A binder for this site has to solve a mixed chemical problem. The target, a putative tRNA (cytidine(34)-2'-O)-methyltransferase from Helicobacter, presents helices and loops where nonpolar side chains lie among charged groups and exposed backbone. Covering the nonpolar surface is generally favorable, but polar groups that lose their water need new partners.

The target sequence is: MDTFHIVLVEPQIPQNTGNIGRLCVATDSILHLIHPLGFSVEQKELKRAGLDYWQNLQVYEWQNLKAFWEKHPINERHFFFSTKAKKLYYQADFSQGGFLYFGREDKGLDSSLAESARAYRLPMVKGIRSVNLATSVGAALYEGLRQLGSYKQWG

The starting design, a helical minibinder of 74 residues, is: SDEEDDGDSKGQISTRLAEALMAAQQLFAISKTADDYEDLYRSAMKSYKKFKKNFPNSQDLKKLLALVKKIKAQ

The predicted pose of the binder on its target:
């Protein structure tokens, strides 16, 4: 599996999910939305942004993480992003692709994932506790793409 | 039926316990180092304590406790 899957767990803000969807189209990445969402995917904000890019987006919706893991069991190519993690994002081995998990904007991932050995974080200056969800996804995904080497063949 | 009411239904809370159990099981299967097992023990024990109050007789909670003991034995 030589691509990235972006897994948004219970995302709450439609603009972040819309921006991430556009990013996934631009990078040939796959988007997974784990319910419950804080918005409807049929909402005007996503539909207005999505005429061309959502037609090209590989996006899947899942009732919960249990359903997701029944299809995609956790393995060494699953990486959980959390400000509570000890390891930095670039220390992850993304060279085989994988699944990058991000939690809801207000609470992040559950501690069972956020405090696991497979959890990673973006470094931040002292006094800053978080970075916008879409920005975090972009930073992590492009480090993954750098390691995988995908965009060296792009424009 | 006096379950939590801050946006989570009883079904959603039961699903969160099942998810925590499944995560712990699958992370255990890929754990290799002493640090892996120590981290997993802490997170699994935290999950057990979190759900014990509301679901003390759940089969999933019993499985989670059994897993916590198995992790500690590593």
């Amino acid at each position: 599996m030589d691509t990235f899957h972006i897994v948004l767990v219970e995302p709450q803000i439609p603009q972040n999910t819309g921006n991430i969807g556009r990013l996934c189209v631009a990078t040939d990445s796959i988007l997974h939305l784990i319910h419950p969402l804080g918005f409807s995917v049929e909402q005007k904000e996503l539909k207005r942004a999505g005429l061309d890019y959502w037609q090209n987006l590989q996006v899947y919706e899942w009732q919960n993480l249990k359903a997701f893991w029944e299809k995609h069991p956790i393995n060494e190519r699953h990486f959980f992003f959390s400000t509570k993690a000890k390891k930095l994002y670039y220390q992850a081995d993304f060279s085989q692709g994988g699944f990058l998990y991000f939690g809801r904007e207000d609470k992040g991932l559950d501690s069972s994932l956020a405090e696991s050995a497979r959890a990673y974080r973006l470094p931040m200056v002292k006094g800053i506790r978080s970075v916008n969800l879409a920005t975090s996804v972009g930073a992590a995904l492009y480090e993954g793409l750098r390691q995988l080497g995908s965009y060296k063949q792009w424009g | 039926s006096d379950e939590e009411d801050d946006g989570d239904s009883k079904g959603q809370i039961s699903t969160r316990l099942a998810e925590a159990l499944m995560a712990a099981q699958q992370l255990f299967a890929i754990s290799k180092t002493a640090d892996d097992y120590e981290d997993l023990y802490r997170s699994a024990m935290k999950s057990y304590k979190k759900f014990k109050k509301n679901f003390p007789n759940s089969q999933d909670l019993k499985k989670l406790l059994a897993l916590v003991k198995k992790i500690k034995a590593q």

All structures and binding changes described here come from computational prediction, and none is a laboratory measurement. The starting design serves as the running best until a variant outperforms it.

What happens with tyrosine in place of Arg16, which reaches from the binder's first helix to form a salt bridge with the target's Glu10?

The variant is expected to be a far weaker binder and is set aside. It cannot be placed reliably on the target, so its contacts are unknown. A likely cause is that neutral, bulky tyrosine cannot supply the positive charge that pairs with Glu10.

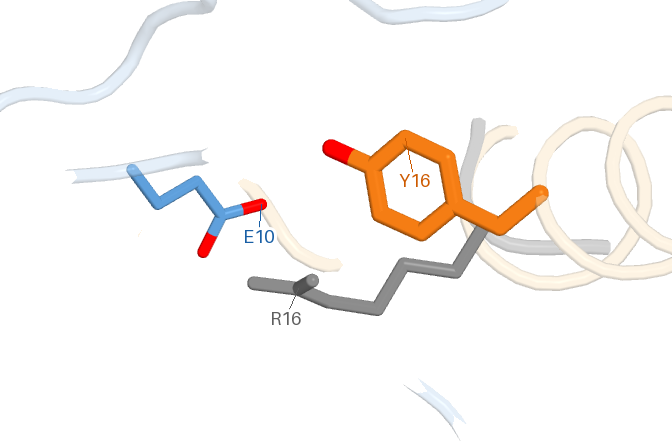
Tyrosine in place of Arg16 near the target's Glu10, with the old side chain gray, the new one orange and the target residue blue. These views use one predicted model apiece and draw its polar contacts as dashes; the text goes by what most predictions agree on, which may be fewer bonds.

What about valine in place of Gln12, a first-helix residue with no consistent target contact?

The mutation is predicted to be harmless, but it offers no gain and is not kept. Valine also finds no partner, which probably explains the indifference.

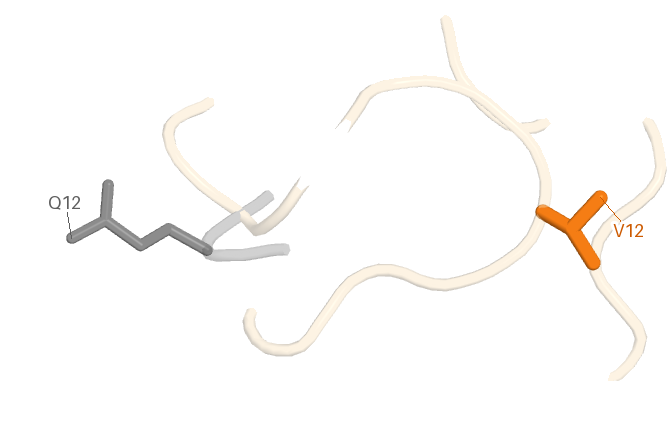
Valine in place of the binder's Gln12, with no target residue near enough to show.

How does the design fare with arginine in place of Tyr37, which sits in the second helix without a lasting hold on the target?

It is a much poorer predicted binder, and the starting design stands. No dependable bound arrangement emerges, and the contacts do not explain why. One possibility is that the tyrosine supports the binder's own fold.

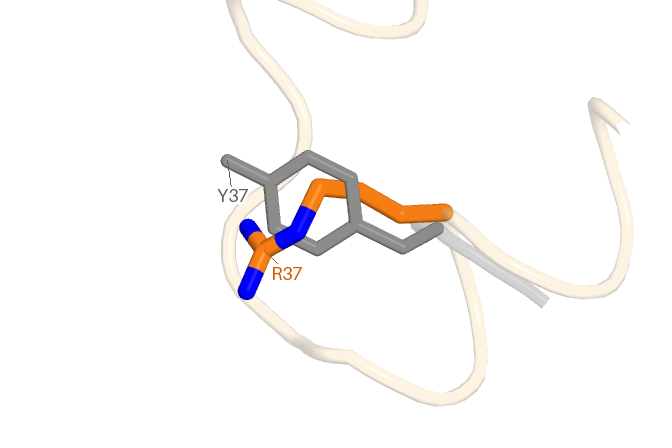
Arginine in place of the binder's Tyr37, with no target residue close by.

Ser43, in the binder's second helix, only grazes the target's Ser111 and Ser112. What does valine in place of Ser43 do?

It is predicted to be helpful, and this variant becomes the running best. Valine rests against the target's Ser112 and Glu115, while the binder's Arg42 gains a salt bridge and a backbone hydrogen bond to Glu115. A compact nonpolar side chain seems to fill space that serine leaves open.

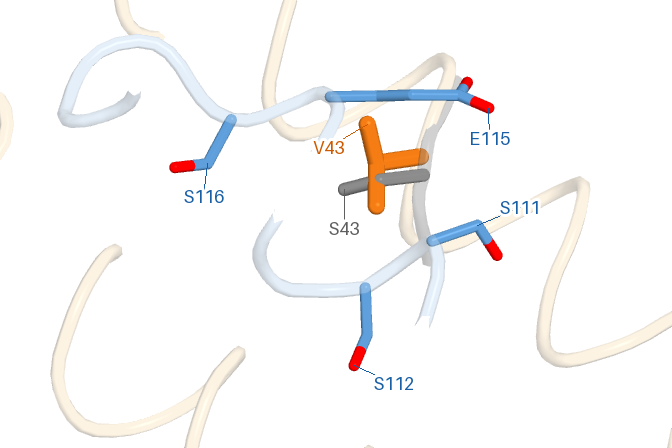
Valine in place of Ser43, beside the target's Ser111, Ser112, Glu115 and Ser116.

Farther along that helix, Lys50 forms a salt bridge with the target's Asp110. What follows from arginine in place of Lys50?

The result is expected to be a stronger binder, so Arg50 is carried forward with Val43. The bridge to Asp110 persists, and the binder's Glu4 gains hydrogen bonds to the target's Ser111, although Arg42 loses its salt bridge. Arginine's broader charged group may hold Asp110 in a geometry that suits these neighboring contacts.

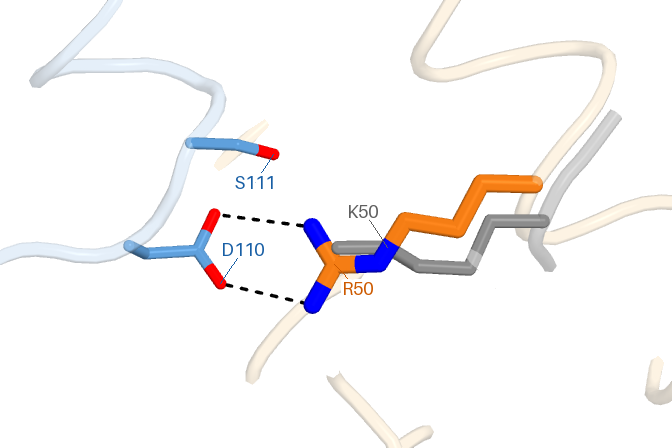
Arginine in place of Lys50, with the target's Asp110 and Ser111.

The next round combines leucine in place of Asp8, lysine in place of Arg16 and phenylalanine in place of Ala24. Asp8, in a binder loop, pairs with the target's Lys107. Arg16 pairs with Glu10 but lies near the target's similarly charged Arg104, and Ala24, in the first helix, has no regular partner. What is the net effect?

This is a better predicted binder, and all three mutations join the running best. Leu8 merely brushes Lys107, Lys16 keeps the Glu10 bridge without the close approach to Arg104, and Phe24 lies against the target's Ser112. Reduced repulsion and added packing are both plausible, but neither can be credited alone.

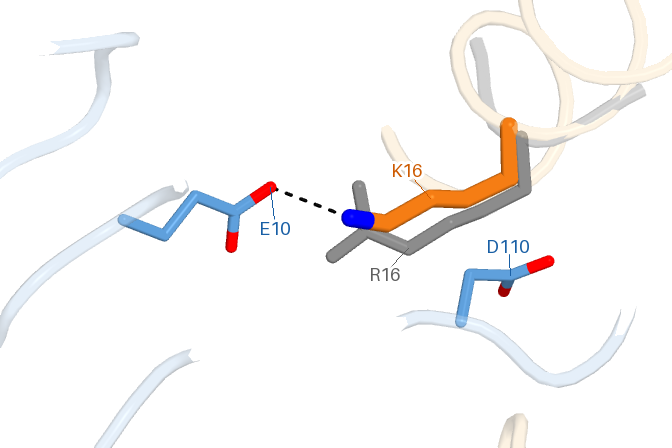
Lysine in place of Arg16, with the target's Glu10 and Asp110.

With the binder's lysine now bridging to the target's Glu10, what comes of tyrosine in place of Lys16?

The mutation is predicted to be very harmful, and lysine stays. As in the first round, the variant has no trustworthy position on the target. The same result in two backgrounds suggests that the charge pair matters.

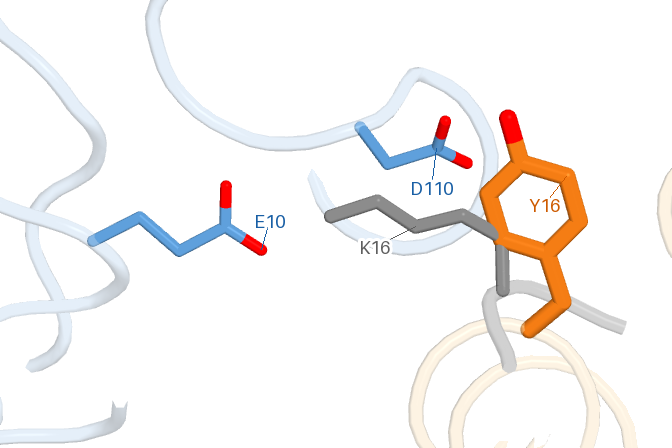
Tyrosine in place of Lys16, near the target's Glu10 and Asp110.

Leu27, in the first helix, touches the target's Ile74, while the binder's Ser31, in a loop, and Lys63, in the third helix, have no stable target contacts. What results from phenylalanine in place of Leu27, alanine in place of Ser31 and glutamate in place of Lys63?

Predicted binding is about the same, and the running best is unchanged. The ring reaches the target's Ile74, Phe80, Leu113, Ser116 and Arg118, while Ala31 and Glu63 remain uninvolved. However, the target's Glu115 loses its hydrogen bond from Arg42 and its packing with the binder's Lys46, so gains and losses may cancel.

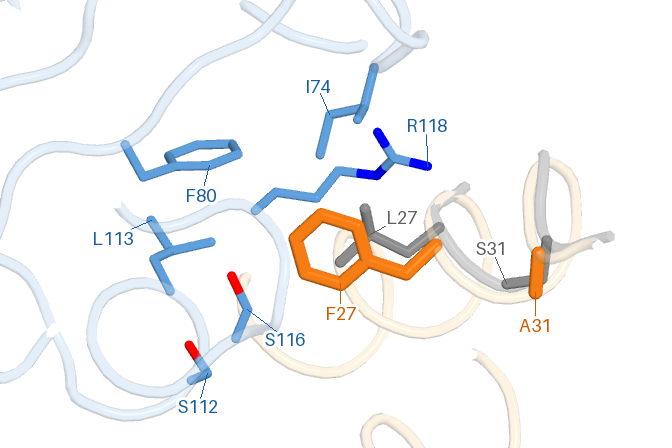
Phenylalanine in place of Leu27 and alanine in place of Ser31, with the target's Ile74, Phe80, Ser112, Leu113, Ser116 and Arg118.

What is the effect of glutamate in place of Lys16, the binder's partner for the target's Glu10?

This variant is expected to be a much weaker binder and is dropped. Its placement is too uncertain to yield contacts. The mutation would put two negative charges together, presumably turning attraction into repulsion.

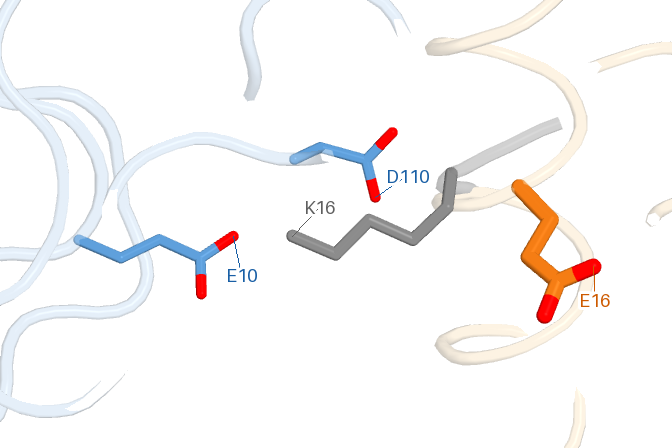
Glutamate in place of Lys16, near the target's Glu10 and Asp110.

Ser47, in the binder's second helix, makes glancing contact with the target's Ser112. How does aspartate in place of Ser47 compare?

It gives a poorer predicted binder, so serine remains. Aspartate forms a hydrogen bond to the target's Ser111, and Lys16 gains a bridge to Asp110, but the binder's Glu4 loses its bonds to Ser111. The two acidic side chains may be competing for one partner.

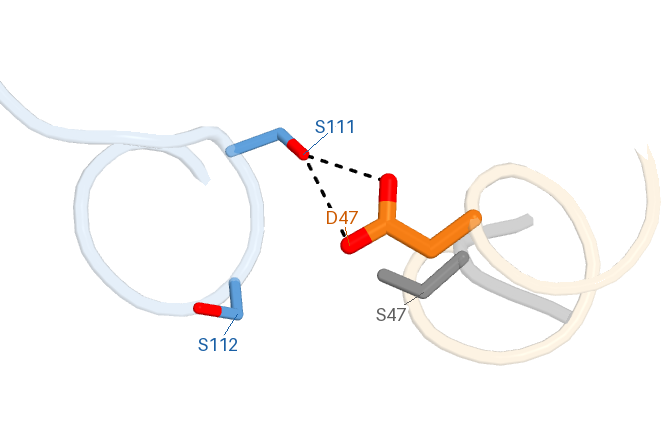
Aspartate in place of Ser47, beside the target's Ser111 and Ser112.

Another round brings glycine in place of Leu8, isoleucine in place of Gln26 and glutamate in place of Arg42. Leu8 scarcely meets the target's Lys107. Gln26, in the first helix, lies against the target's Pro73 and Ile74 and hydrogen-bonds to the Ile74 backbone, while Arg42 bonds to the backbone of Glu115. What do the three do together?

They are predicted to be very harmful, and none is kept. Gly8 and Glu42 have no persistent contacts, Ile26 retains only packing with Ile74, and Glu4 lets go of Ser111. Lost hydrogen bonds to the target's backbone are a likely cause, though the blame cannot be divided among the mutations.

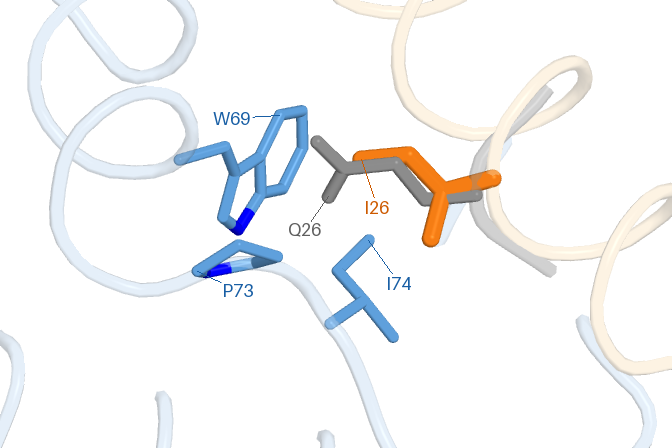
Isoleucine in place of Gln26, with the target's Trp69, Pro73 and Ile74.

The binder's Val43 sits against the target's Ser112 and Glu115. What changes with tyrosine in place of Val43?

The design is expected to be a weaker binder, and valine is retained. Tyrosine touches the target's Glu115 and Ser116 and bonds to the Glu115 backbone, but the binder's Asp39, Arg42 and Lys46 each lose contact of some kind. The large ring probably crowds its neighbors on the second helix away from the target.

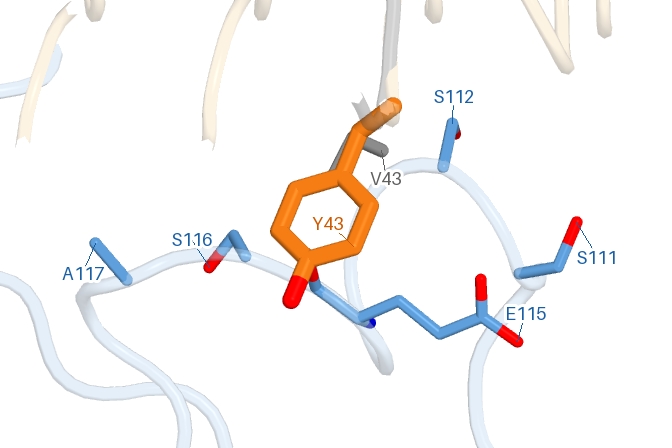
Tyrosine in place of Val43, among the target's Ser111, Ser112, Glu115, Ser116 and Ala117.

Glu19, in the first helix, leans on the target's Leu65 and hydrogen-bonds to its backbone. What of tyrosine in place of Glu19?

This mutation is predicted to be harmful and is not adopted. Tyrosine keeps the packing but loses the hydrogen bond, and the binder's Lys16 switches from Glu10 to Asp110. The ring apparently cannot reproduce the carboxylate's fit against the backbone.

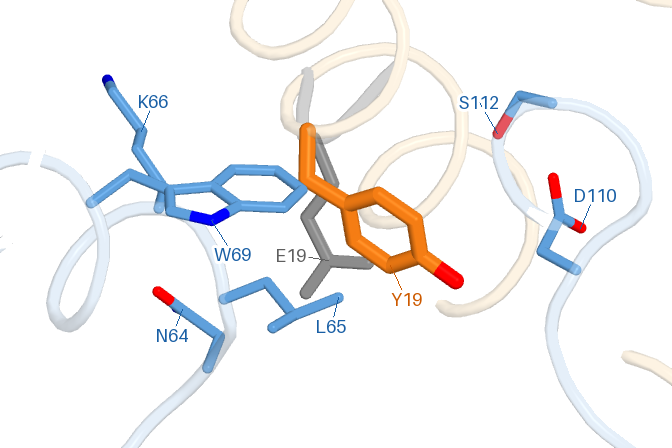
Tyrosine in place of Glu19, with the target's Asn64, Leu65, Lys66, Trp69, Asp110 and Ser112.

How does the binder respond to methionine in place of Lys32, a loop residue that forms a salt bridge with the target's Glu76?

The change is predicted to be harmless, though with no advantage the running best keeps lysine. Methionine makes no regular target contact. The lost bridge seems to contribute little, perhaps because it is exposed to water.

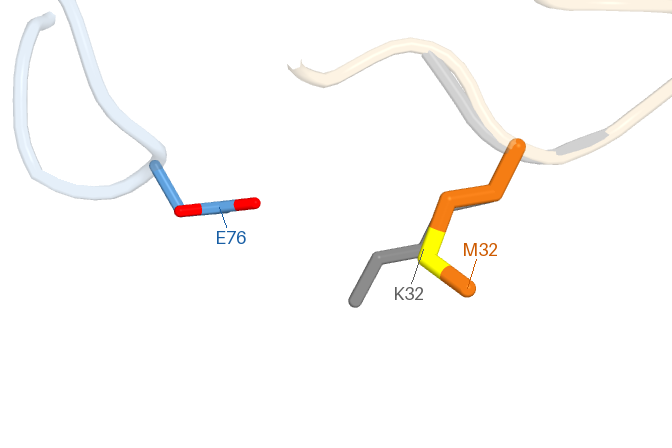
Methionine in place of Lys32, near the target's Glu76.

The binder's Ile30, in the first helix, touches the target's Asn75 and Arg118, Val43 meets Ser112 and Glu115, and Arg50 pairs with Asp110. What happens with alanine in place of Ile30, leucine in place of Val43 and phenylalanine in place of Arg50?

The combination is a far poorer predicted binder and is discarded. The binder shifts on the target, with Ala30 touching Ile74 and making a backbone hydrogen bond to Arg118, and Leu43 adding contact with Ser116. Phe50 has no partner, and Glu4 loses its bonds to Ser111. Losing the Asp110 bridge may matter, but this round does not isolate it.

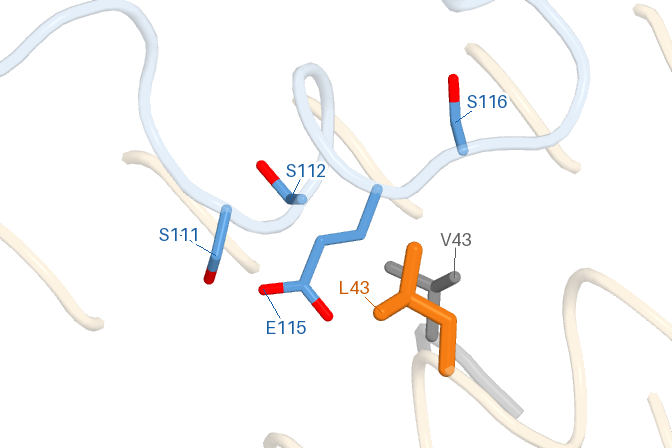
Leucine in place of Val43, beside the target's Ser111, Ser112, Glu115 and Ser116.

What does valine in place of Gln26 do, given that the glutamine touches the target's Pro73 and Ile74 and bonds to the Ile74 backbone?

It is expected to make a weaker binder, so glutamine stays. Valine touches only Ile74. The binder's Thr15 and Glu19 gain contacts, while Leu27, Ile30 and Asp39 lose some. Like isoleucine, valine has no side-chain amide for the hydrogen bond, which probably accounts for part of the decline.

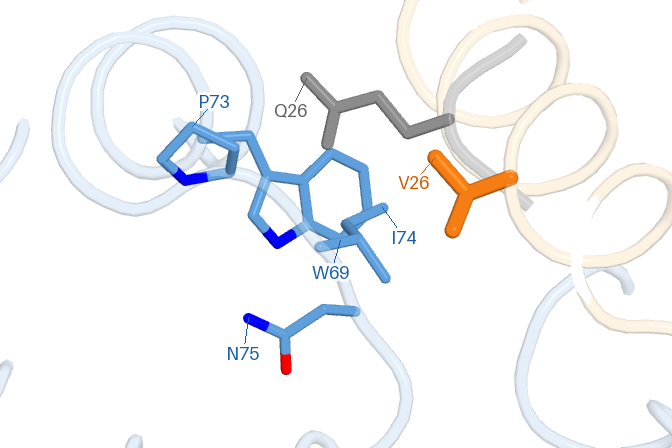
Valine in place of Gln26, with the target's Trp69, Pro73, Ile74 and Asn75.

The best design overall comes from the sixth round and is expected to be a far stronger binder than the start. It carries Leu8, Lys16, Phe24, Val43 and Arg50, and its interface is predicted with confidence.

Its sequence is: SDEEDDGLSKGQISTKLAEALMAFQQLFAISKTADDYEDLYRVAMKSYKRFKKNFPNSQDLKKLLALVKKIKAQ

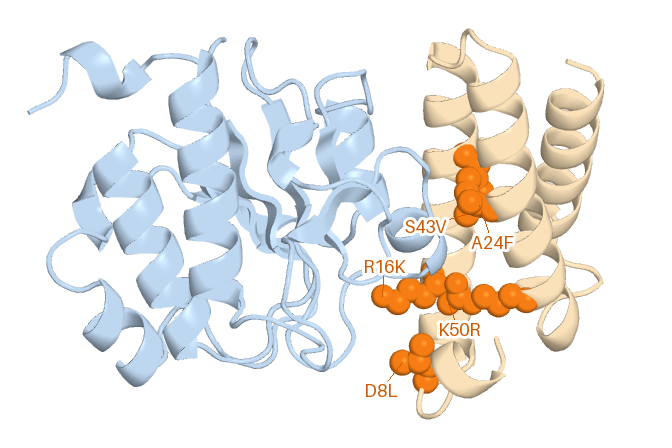
The final complex, with the target pale blue, the binder pale orange and the side chains that differ from the start as orange spheres.

Against this target, the predictions favor two binder helices that combine charge pairing with hydrogen bonds to the target's backbone. On the first helix, they favor a positive side chain at position 16 for the target's Glu10, glutamate at 19 for the Leu65 backbone and glutamine at 26 for the Ile74 backbone. The binder's nonpolar Met22, Ala23, Phe24, Leu27 and Ile30 supply the surrounding packing. On the second helix, they favor compact valine at 43 against the target's Ser112 and Glu115, flanked by the binder's Arg42 and Lys46, and arginine at 50 for Asp110. The binder's Glu4 adds hydrogen bonds to Ser111 from a loop.

The predictions argue against tyrosine or glutamate at binder position 16, tyrosine at 19 or 43, branched nonpolar residues at 26, aspartate at 47 and arginine at 37, even though that position has no regular target contact. Positions 12 and 32 tolerate the mutations tried. New contacts alone are no guarantee of better predicted binding, especially where they displace existing ones.